# Reading a Binder Interface on a YopX Family Protein

## The target and its site

Our target today is a YopX family protein from bacteria, and the sequence we work with may be only one domain of it.

Target sequence: MNREILFRGKRVDNGEWVEGYYVDENCMNLPFDDPDTGTRYFSFVEVDDNTIGQYTGWKFCDKKCFVGDIVKSDYGIAIVKFGIYKICDNIGEFMFETIGNFIEYENGETTTPQVNYMGYFEIIGNIHDNSELGGLTNETNS

The binder is a minibinder of 65 residues, and this is where it begins.

Starting design: SNNGVQISLTPYELVVRIPPGAKEVALRMLREMLARLERDAGGMTEEERQKRMSLLRKAINALEN

Structure prediction before any mutation:
Amino acid sequence: MNREILFRGKRVDNGEWVEGYYVDENCMNLPFDDPDTGTRYFSFVEVDDNTIGQYTGWKFCDKKCFVGDIVKSDYGIAIVKFGIYKICDNIGEFMFETIGNFIEYENGETTTPQVNYMGYFEIIGNIHDNSELGGLTNETNS
Amino acid sequence: SNNGVQISLTPYELVVRIPPGAKEVALRMLREMLARLERDAGGMTEEERQKRMSLLRKAINALEN
Repeated sequence: MNREILFRGKRVDNGEWVEGYYVDENCMNLPFDDPDTGTRYFSFVEVDDNTIGQYTGWKFCDKKCFVGDIVKSDYGIAIVKFGIYKICDNIGEFMFETIGNFIEYENGETTTPQVNYMGYFEIIGNIHDNSELGGLTNETNS
Repeated sequence: SNNGVQISLTPYELVVRIPPGAKEVALRMLREMLARLERDAGGMTEEERQKRMSLLRKAINALEN
């Protein structure tokens, strides 16, 4: 359940990650309302559109998981993606196919935290900062 | 500043701090900043000027709606 509709993006001016709302093309809005004073902050920041990723609504070890994150489980290393994905039963039959956030391992198998019986994921990086790890899903058979 | 509105603007970032009740002051200040940039480039490049204007327009639109 993604009660927070958030994106992240990397600022073009300093390379720092920011979290907020996607406005258009290369811009994010980072609003904040201070509940103690009633002061409102509006921030509009240019980001690299290639780095923009949506918050999945998942948290692993209290860390928010965004599309493009690289995660580790007992099955190995995987990439968090958004798109059409399939879930198969324990004998590889009947697929539940839908659109949404999913985790894809190097071998192409897909899962979500709701269906992963191992129970643990750890965010170990992301495809934008850790391009060497991102190649795990870009398999080129040798 | 009137009612504590603070605005920080670069080509890459606009931050507006709006204390309670100061929305219209913030809009006036943003519109004034935009109008100045529309008339005078000063010492900035056209790219820098247009980036600042784009951010100001986004902020004005967000506060009007």

Everything that follows is computed, not measured: a structure prediction model builds each complex, and the binding changes reflect how it rates the interface. Whether any of these designs binds in reality is unknown.

The site is mostly strands. The target offers a run from G38 to E46, with neighbors at R11 to D13 and at V23, D24, C27 and N29. It mixes aromatic residues, F42 and F44 among them, with charged ones such as R11, D24, R40 and E46.

The binder brings two elements. Its strand, residues 13 to 18, lies along the target's strand and pairs backbone to backbone with R40, F42 and F44. Its second helix rests across F42 and F44. Each candidate below is compared with the incumbent, the best design so far, and at first that is the starting design.

## The loop and the pairing strand

We begin at binder residue Y12, in the loop just before the strand, with the mutation Y12N. Predicted affinity is essentially unchanged, so the incumbent stays. Y12 lies against the target's V12 and D13, and its backbone hydrogen-bonds with E46. N12 keeps the backbone bond and the contact with D13, gives up V12, and adds a hydrogen bond to E46. Perhaps the polar gain offsets the lost packing.

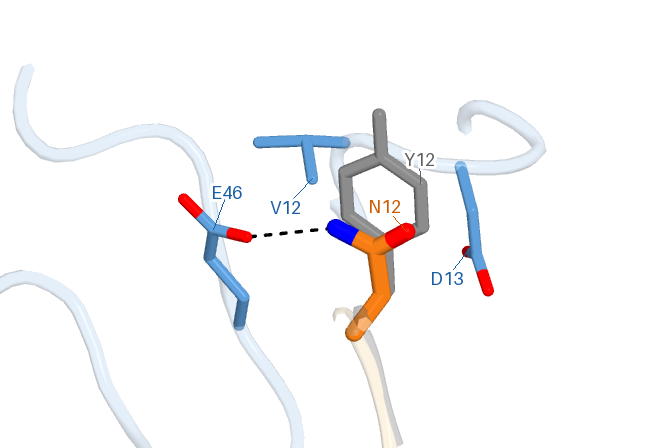
Close-up of Y12N, with the old side chain in gray, the new one in orange, and target residues V12, D13 and E46 in blue. Only one of the repeated predictions is pictured each time, with dashes for its possible hydrogen bonds; the text goes by what most predictions agree on, which may be fewer bonds.

Next comes V16W, in the middle of the binder's strand. It is expected to reduce affinity by a wide margin, and the incumbent stands. V16 pairs with the target's F42 through its backbone. The model can't place W16 with confidence, so there are no new contacts to compare. Tryptophan is far larger than valine, and a likely reading is that this position has no room for it.

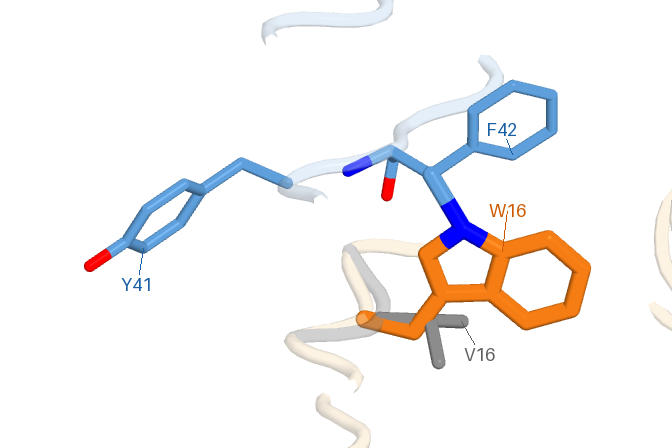
Close-up of V16W, with target residues Y41 and F42.

## The helix over F44

Now to the second helix and the mutation L55V. Predicted affinity is higher, and V55 is carried forward. Leucine and valine both rest on the target's F44, so the listed contacts don't explain the gain. Valine is the smaller of the two and may simply fit better.

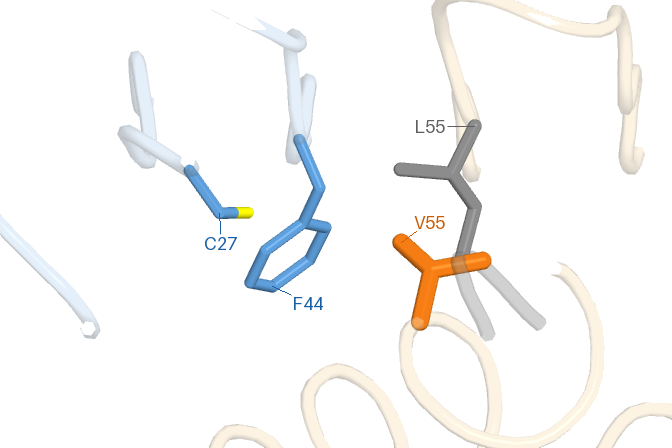
Close-up of L55V, with target residues C27 and F44.

## Back to the loop

We return to position 12, this time with Y12H. This mutation is expected to enhance affinity, and H12 joins the incumbent. The histidine keeps everything the tyrosine has: V12, D13 and the backbone bond with E46. It also packs against E46 and hydrogen-bonds to it. Elsewhere, the binder's K58 picks up a salt bridge with E25, while its E13 now sits near the like-charged D13. A plausible reason for the gain is that histidine is both aromatic and polar, so it keeps the packing that asparagine partly loses.

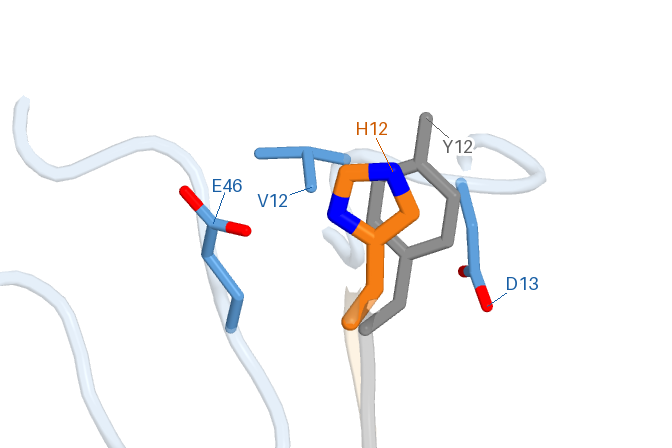
Close-up of Y12H, with target residues V12, D13 and E46.

## The helix face and its charged edge

The next candidate carries A59F, on the helix face that looks at F44. Predicted affinity is much lower, and the incumbent keeps its alanine. A59 makes a small contact with F44, whereas F59 has no position the model trusts. Phenylalanine is much bulkier than alanine, and by itself it may crowd this spot.

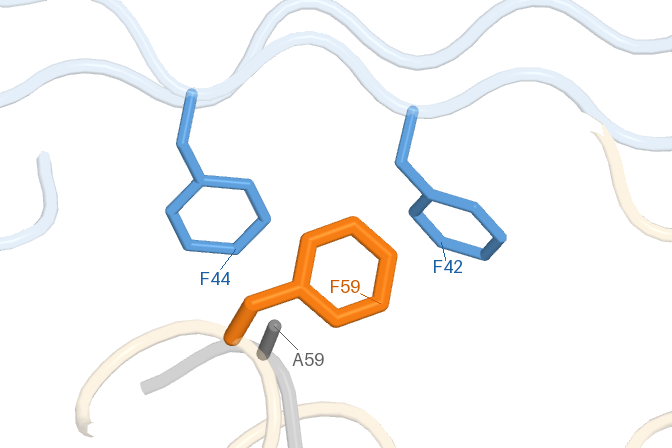
Close-up of A59F, with target residues F42 and F44.

One turn back along the helix sits K58, and the mutation is K58R. Predicted affinity is lower, so lysine stays. K58 packs on the target's V23 and F44 and forms salt bridges with both D24 and E25. R58 holds on to D24 but loses E25, and it trades F44 for C27. The positive charge is still there, so the likelier cost is the lost partners.

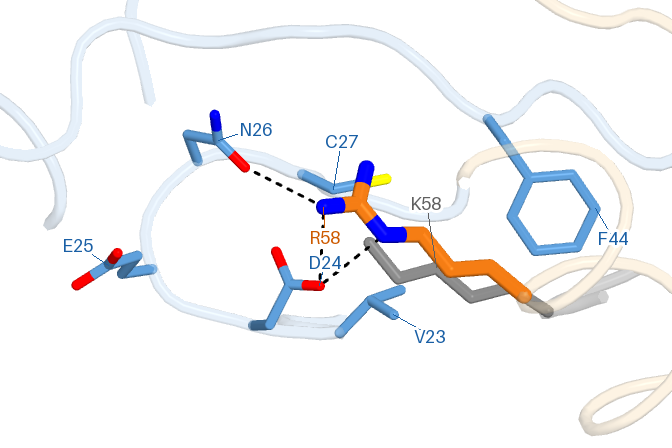
Close-up of K58R, with target residues V23, D24, E25, N26, C27 and F44.

## The strand's first residue and the prolines

At the start of the binder's strand we try E13Q. This one leaves predicted affinity about where it was, and it is not adopted. E13 has a salt bridge with the target's R11 and packs on V45, but it also sits close to D13, another negative charge. Q13 is neutral: it hydrogen-bonds to R11 and S43 and keeps V45. Losing the attraction and losing the repulsion may roughly cancel.

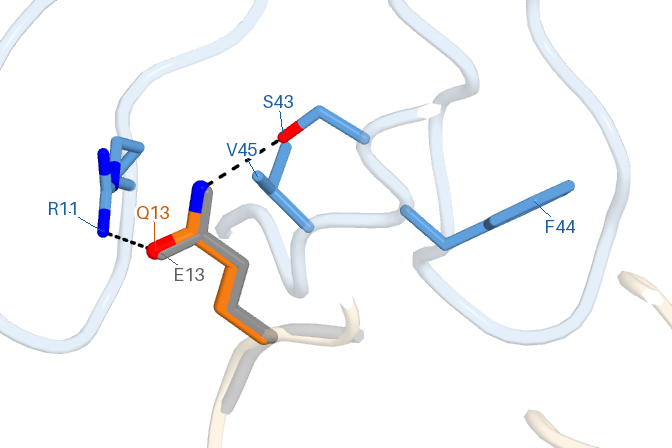
Close-up of E13Q, with target residues R11, S43, F44 and V45.

Past the far end of the strand lies P20, and the candidate is P20Y. Affinity is predicted to hold level, and the proline remains. That is a surprise on paper. P20 touches only G38, while Y20 packs on D33, G38 and T39, hydrogen-bonds to D33, and pairs with G38 through its backbone. The contacts don't say why so much new contact brings no gain.

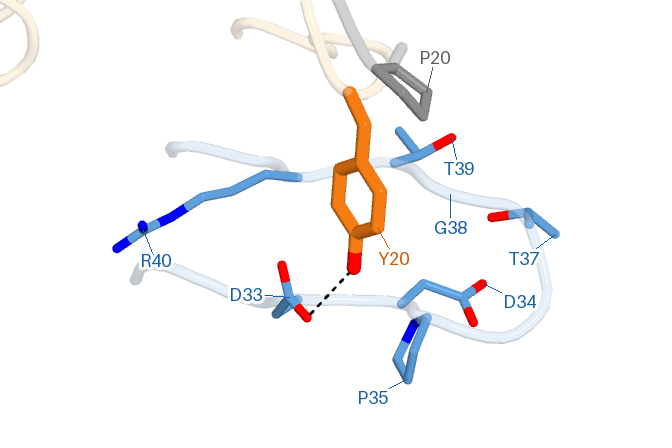
Close-up of P20Y, with target residues D33, D34, P35, T37, G38, T39 and R40.

Its neighbor gives us P19Q. Here predicted affinity is lower, and the incumbent is unchanged. Neither side chain does more than graze the target's T39, so the local picture explains little. Farther away, K58 loses its salt bridge with E25, which may be part of the cost.

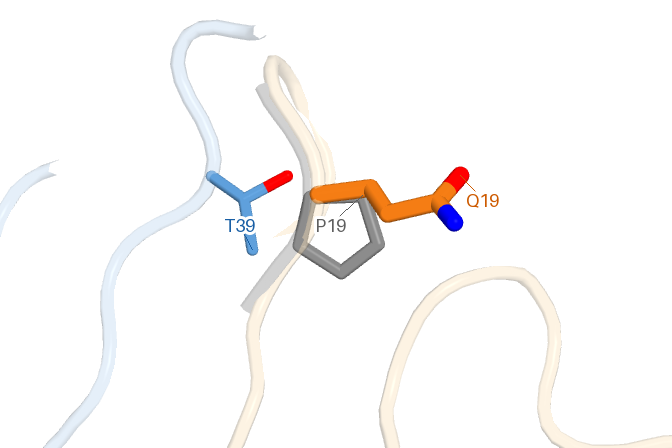
Close-up of P19Q, with target residue T39.

## The helix face over F42 and F44

Near the end of the helix, L63 rests on the target's F42, and the mutation is L63R. It is expected to reduce affinity severely, so leucine stays. R63 still reaches F42, but it brings a positive charge close to the target's R40, which is also positive. Repulsion there, and a charge in place of a greasy side chain, are the likely trouble.

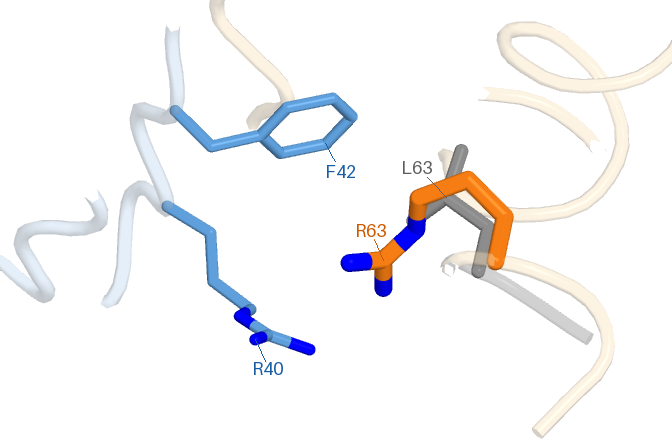
Close-up of L63R, with target residues R40 and F42.

Back at position 58, the candidate is K58V. Predicted affinity is lower once more, and K58 is kept. V58 preserves the packing on V23 and F44 but gives up the salt bridges with D24 and E25. This agrees with K58R: packing alone doesn't seem to replace the lysine's charged partners.

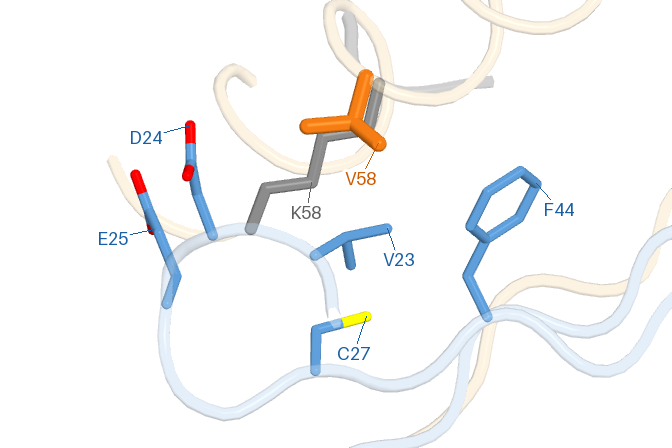
Close-up of K58V, with target residues V23, D24, E25, C27 and F44.

Now two mutations arrive together, A59F + A62F. Predicted affinity is higher, and the pair becomes part of the incumbent. Both phenylalanines pack on F42 and F44, where A59 touches only F44 and A62 hardly reaches it. Some contacts slip elsewhere: H12 no longer packs on E46, and K58 leaves V23. A larger aromatic surface over two aromatic residues is a reasonable explanation. Remember, though, that A59F alone fares far worse on this same background, and A62F alone is never tried, so the gain belongs to the pair.

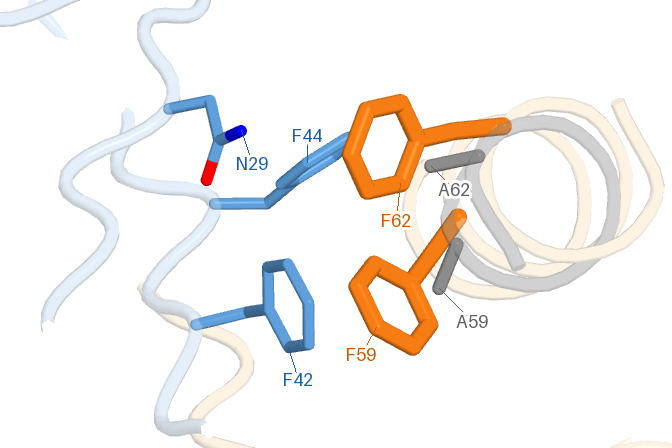
Close-up of A59F and A62F, with target residues N29, F42 and F44.

## The strand against the new helix face

The next candidate also combines two changes, R17S + F59Y. Predicted affinity falls sharply, and neither is kept. R17, on the strand, packs on the target's T39 and Y41 and hydrogen-bonds to Y41; the short S17 keeps only packing on Y41. On the helix, Y59 still packs on F42 and F44 and adds a hydrogen bond to the backbone of F42. The visible loss is at position 17, but the two effects can't be separated.

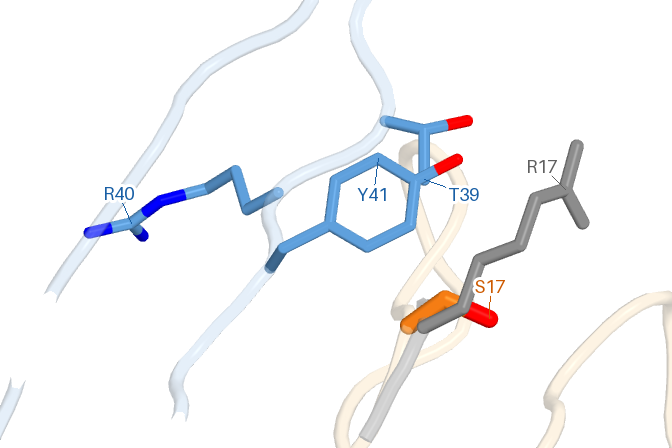
Close-up of R17S, with target residues T39, R40 and Y41.

Then comes E13M + I18V, both on the strand. Together they are expected to reduce affinity greatly, so the incumbent holds. M13 keeps V45 but loses the salt bridge with R11 and the hydrogen bond to S43. V18 retains its partner's contacts in full: the backbone pairing with R40 and the packing on F42. A nonpolar side chain may suit position 13 poorly, though this pair can't prove it.

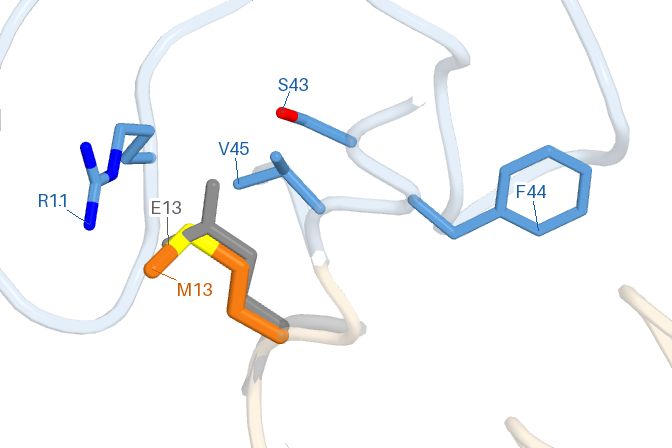
Close-up of E13M, with target residues R11, S43, F44 and V45.

E13Q returns, now with the two phenylalanines in place. Predicted affinity again barely moves, and glutamate stays. Q13 swaps the salt bridge for a hydrogen bond to R11, keeps S43 and V45, and escapes the crowding with D13. The earlier reading, a loss and a relief that cancel, still fits.

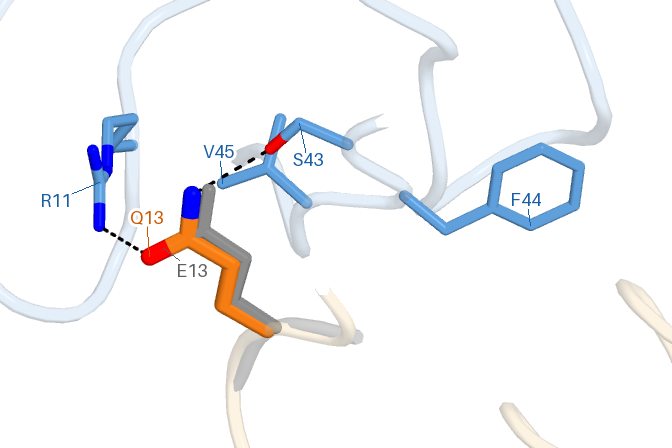
Close-up of E13Q on the later incumbent, with target residues R11, S43, F44 and V45.

Last on the strand is E13R + I18M. Predicted affinity is about the same, and the incumbent remains. R13 sits near the target's R11, positive beside positive, and loses S43, while M18 keeps the contacts of I18. H12 regains its packing on E46. The contacts at 13 look worse, yet the prediction doesn't follow, and the listed changes don't settle why.

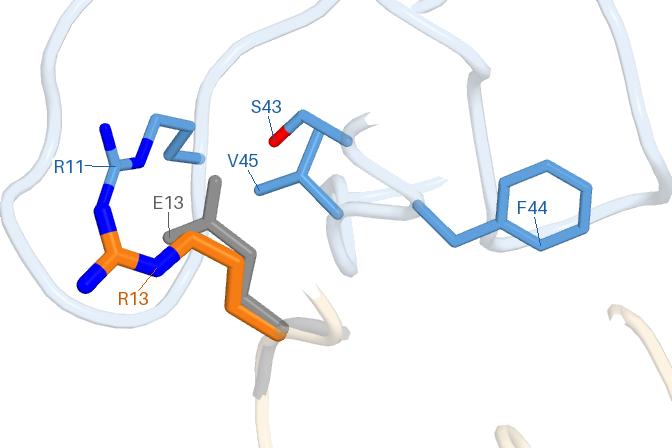
Close-up of E13R, with target residues R11, S43, F44 and V45.

## The whole interface

That closes the series. The best design is the incumbent carrying L55V, Y12H, A59F and A62F, and its predicted affinity is far higher than that of the starting design.

Final design: SNNGVQISLTPHELVVRIPPGAKEVALRMLREMLARLERDAGGMTEEERQKRMSVLRKFINFLEN

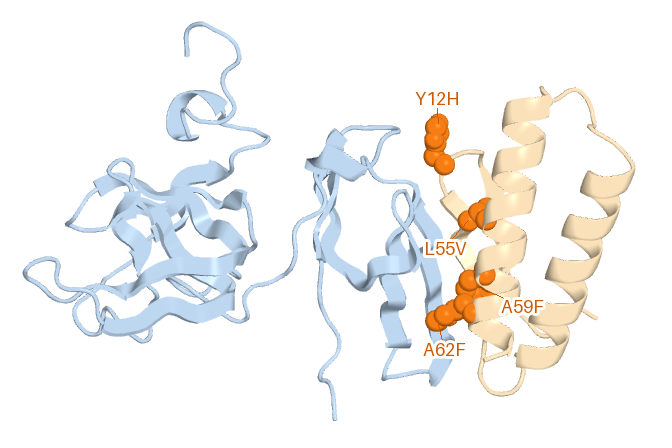
The whole final complex, with the target in pale blue, the binder in pale orange, and the side chains that differ from the start as orange spheres.

## What this target wants from a binder

The predictions favor a strand that pairs with R40, F42 and F44, and a helix that covers the two phenylalanines. On that helix, position 55 does well with a small greasy side chain, and 59 and 62 with phenylalanines introduced together. Position 63 should stay greasy, since a positive charge there lies close to R40. Position 58 wants lysine, within reach of D24; both arginine and valine are predicted to be weaker.

In the loop, position 12 favors histidine, which can pack on V12 and D13 and also bond to E46. Position 13 is tolerant: glutamate and glutamine come out level, arginine does too alongside I18M, and only the pairing with methionine does badly. Position 17 probably benefits from arginine's reach to T39 and Y41, though that evidence comes from a double change. At 16, avoid tryptophan's bulk. Proline is the better choice at 19, for reasons the contacts don't show, and at 20 extra contact alone earns nothing.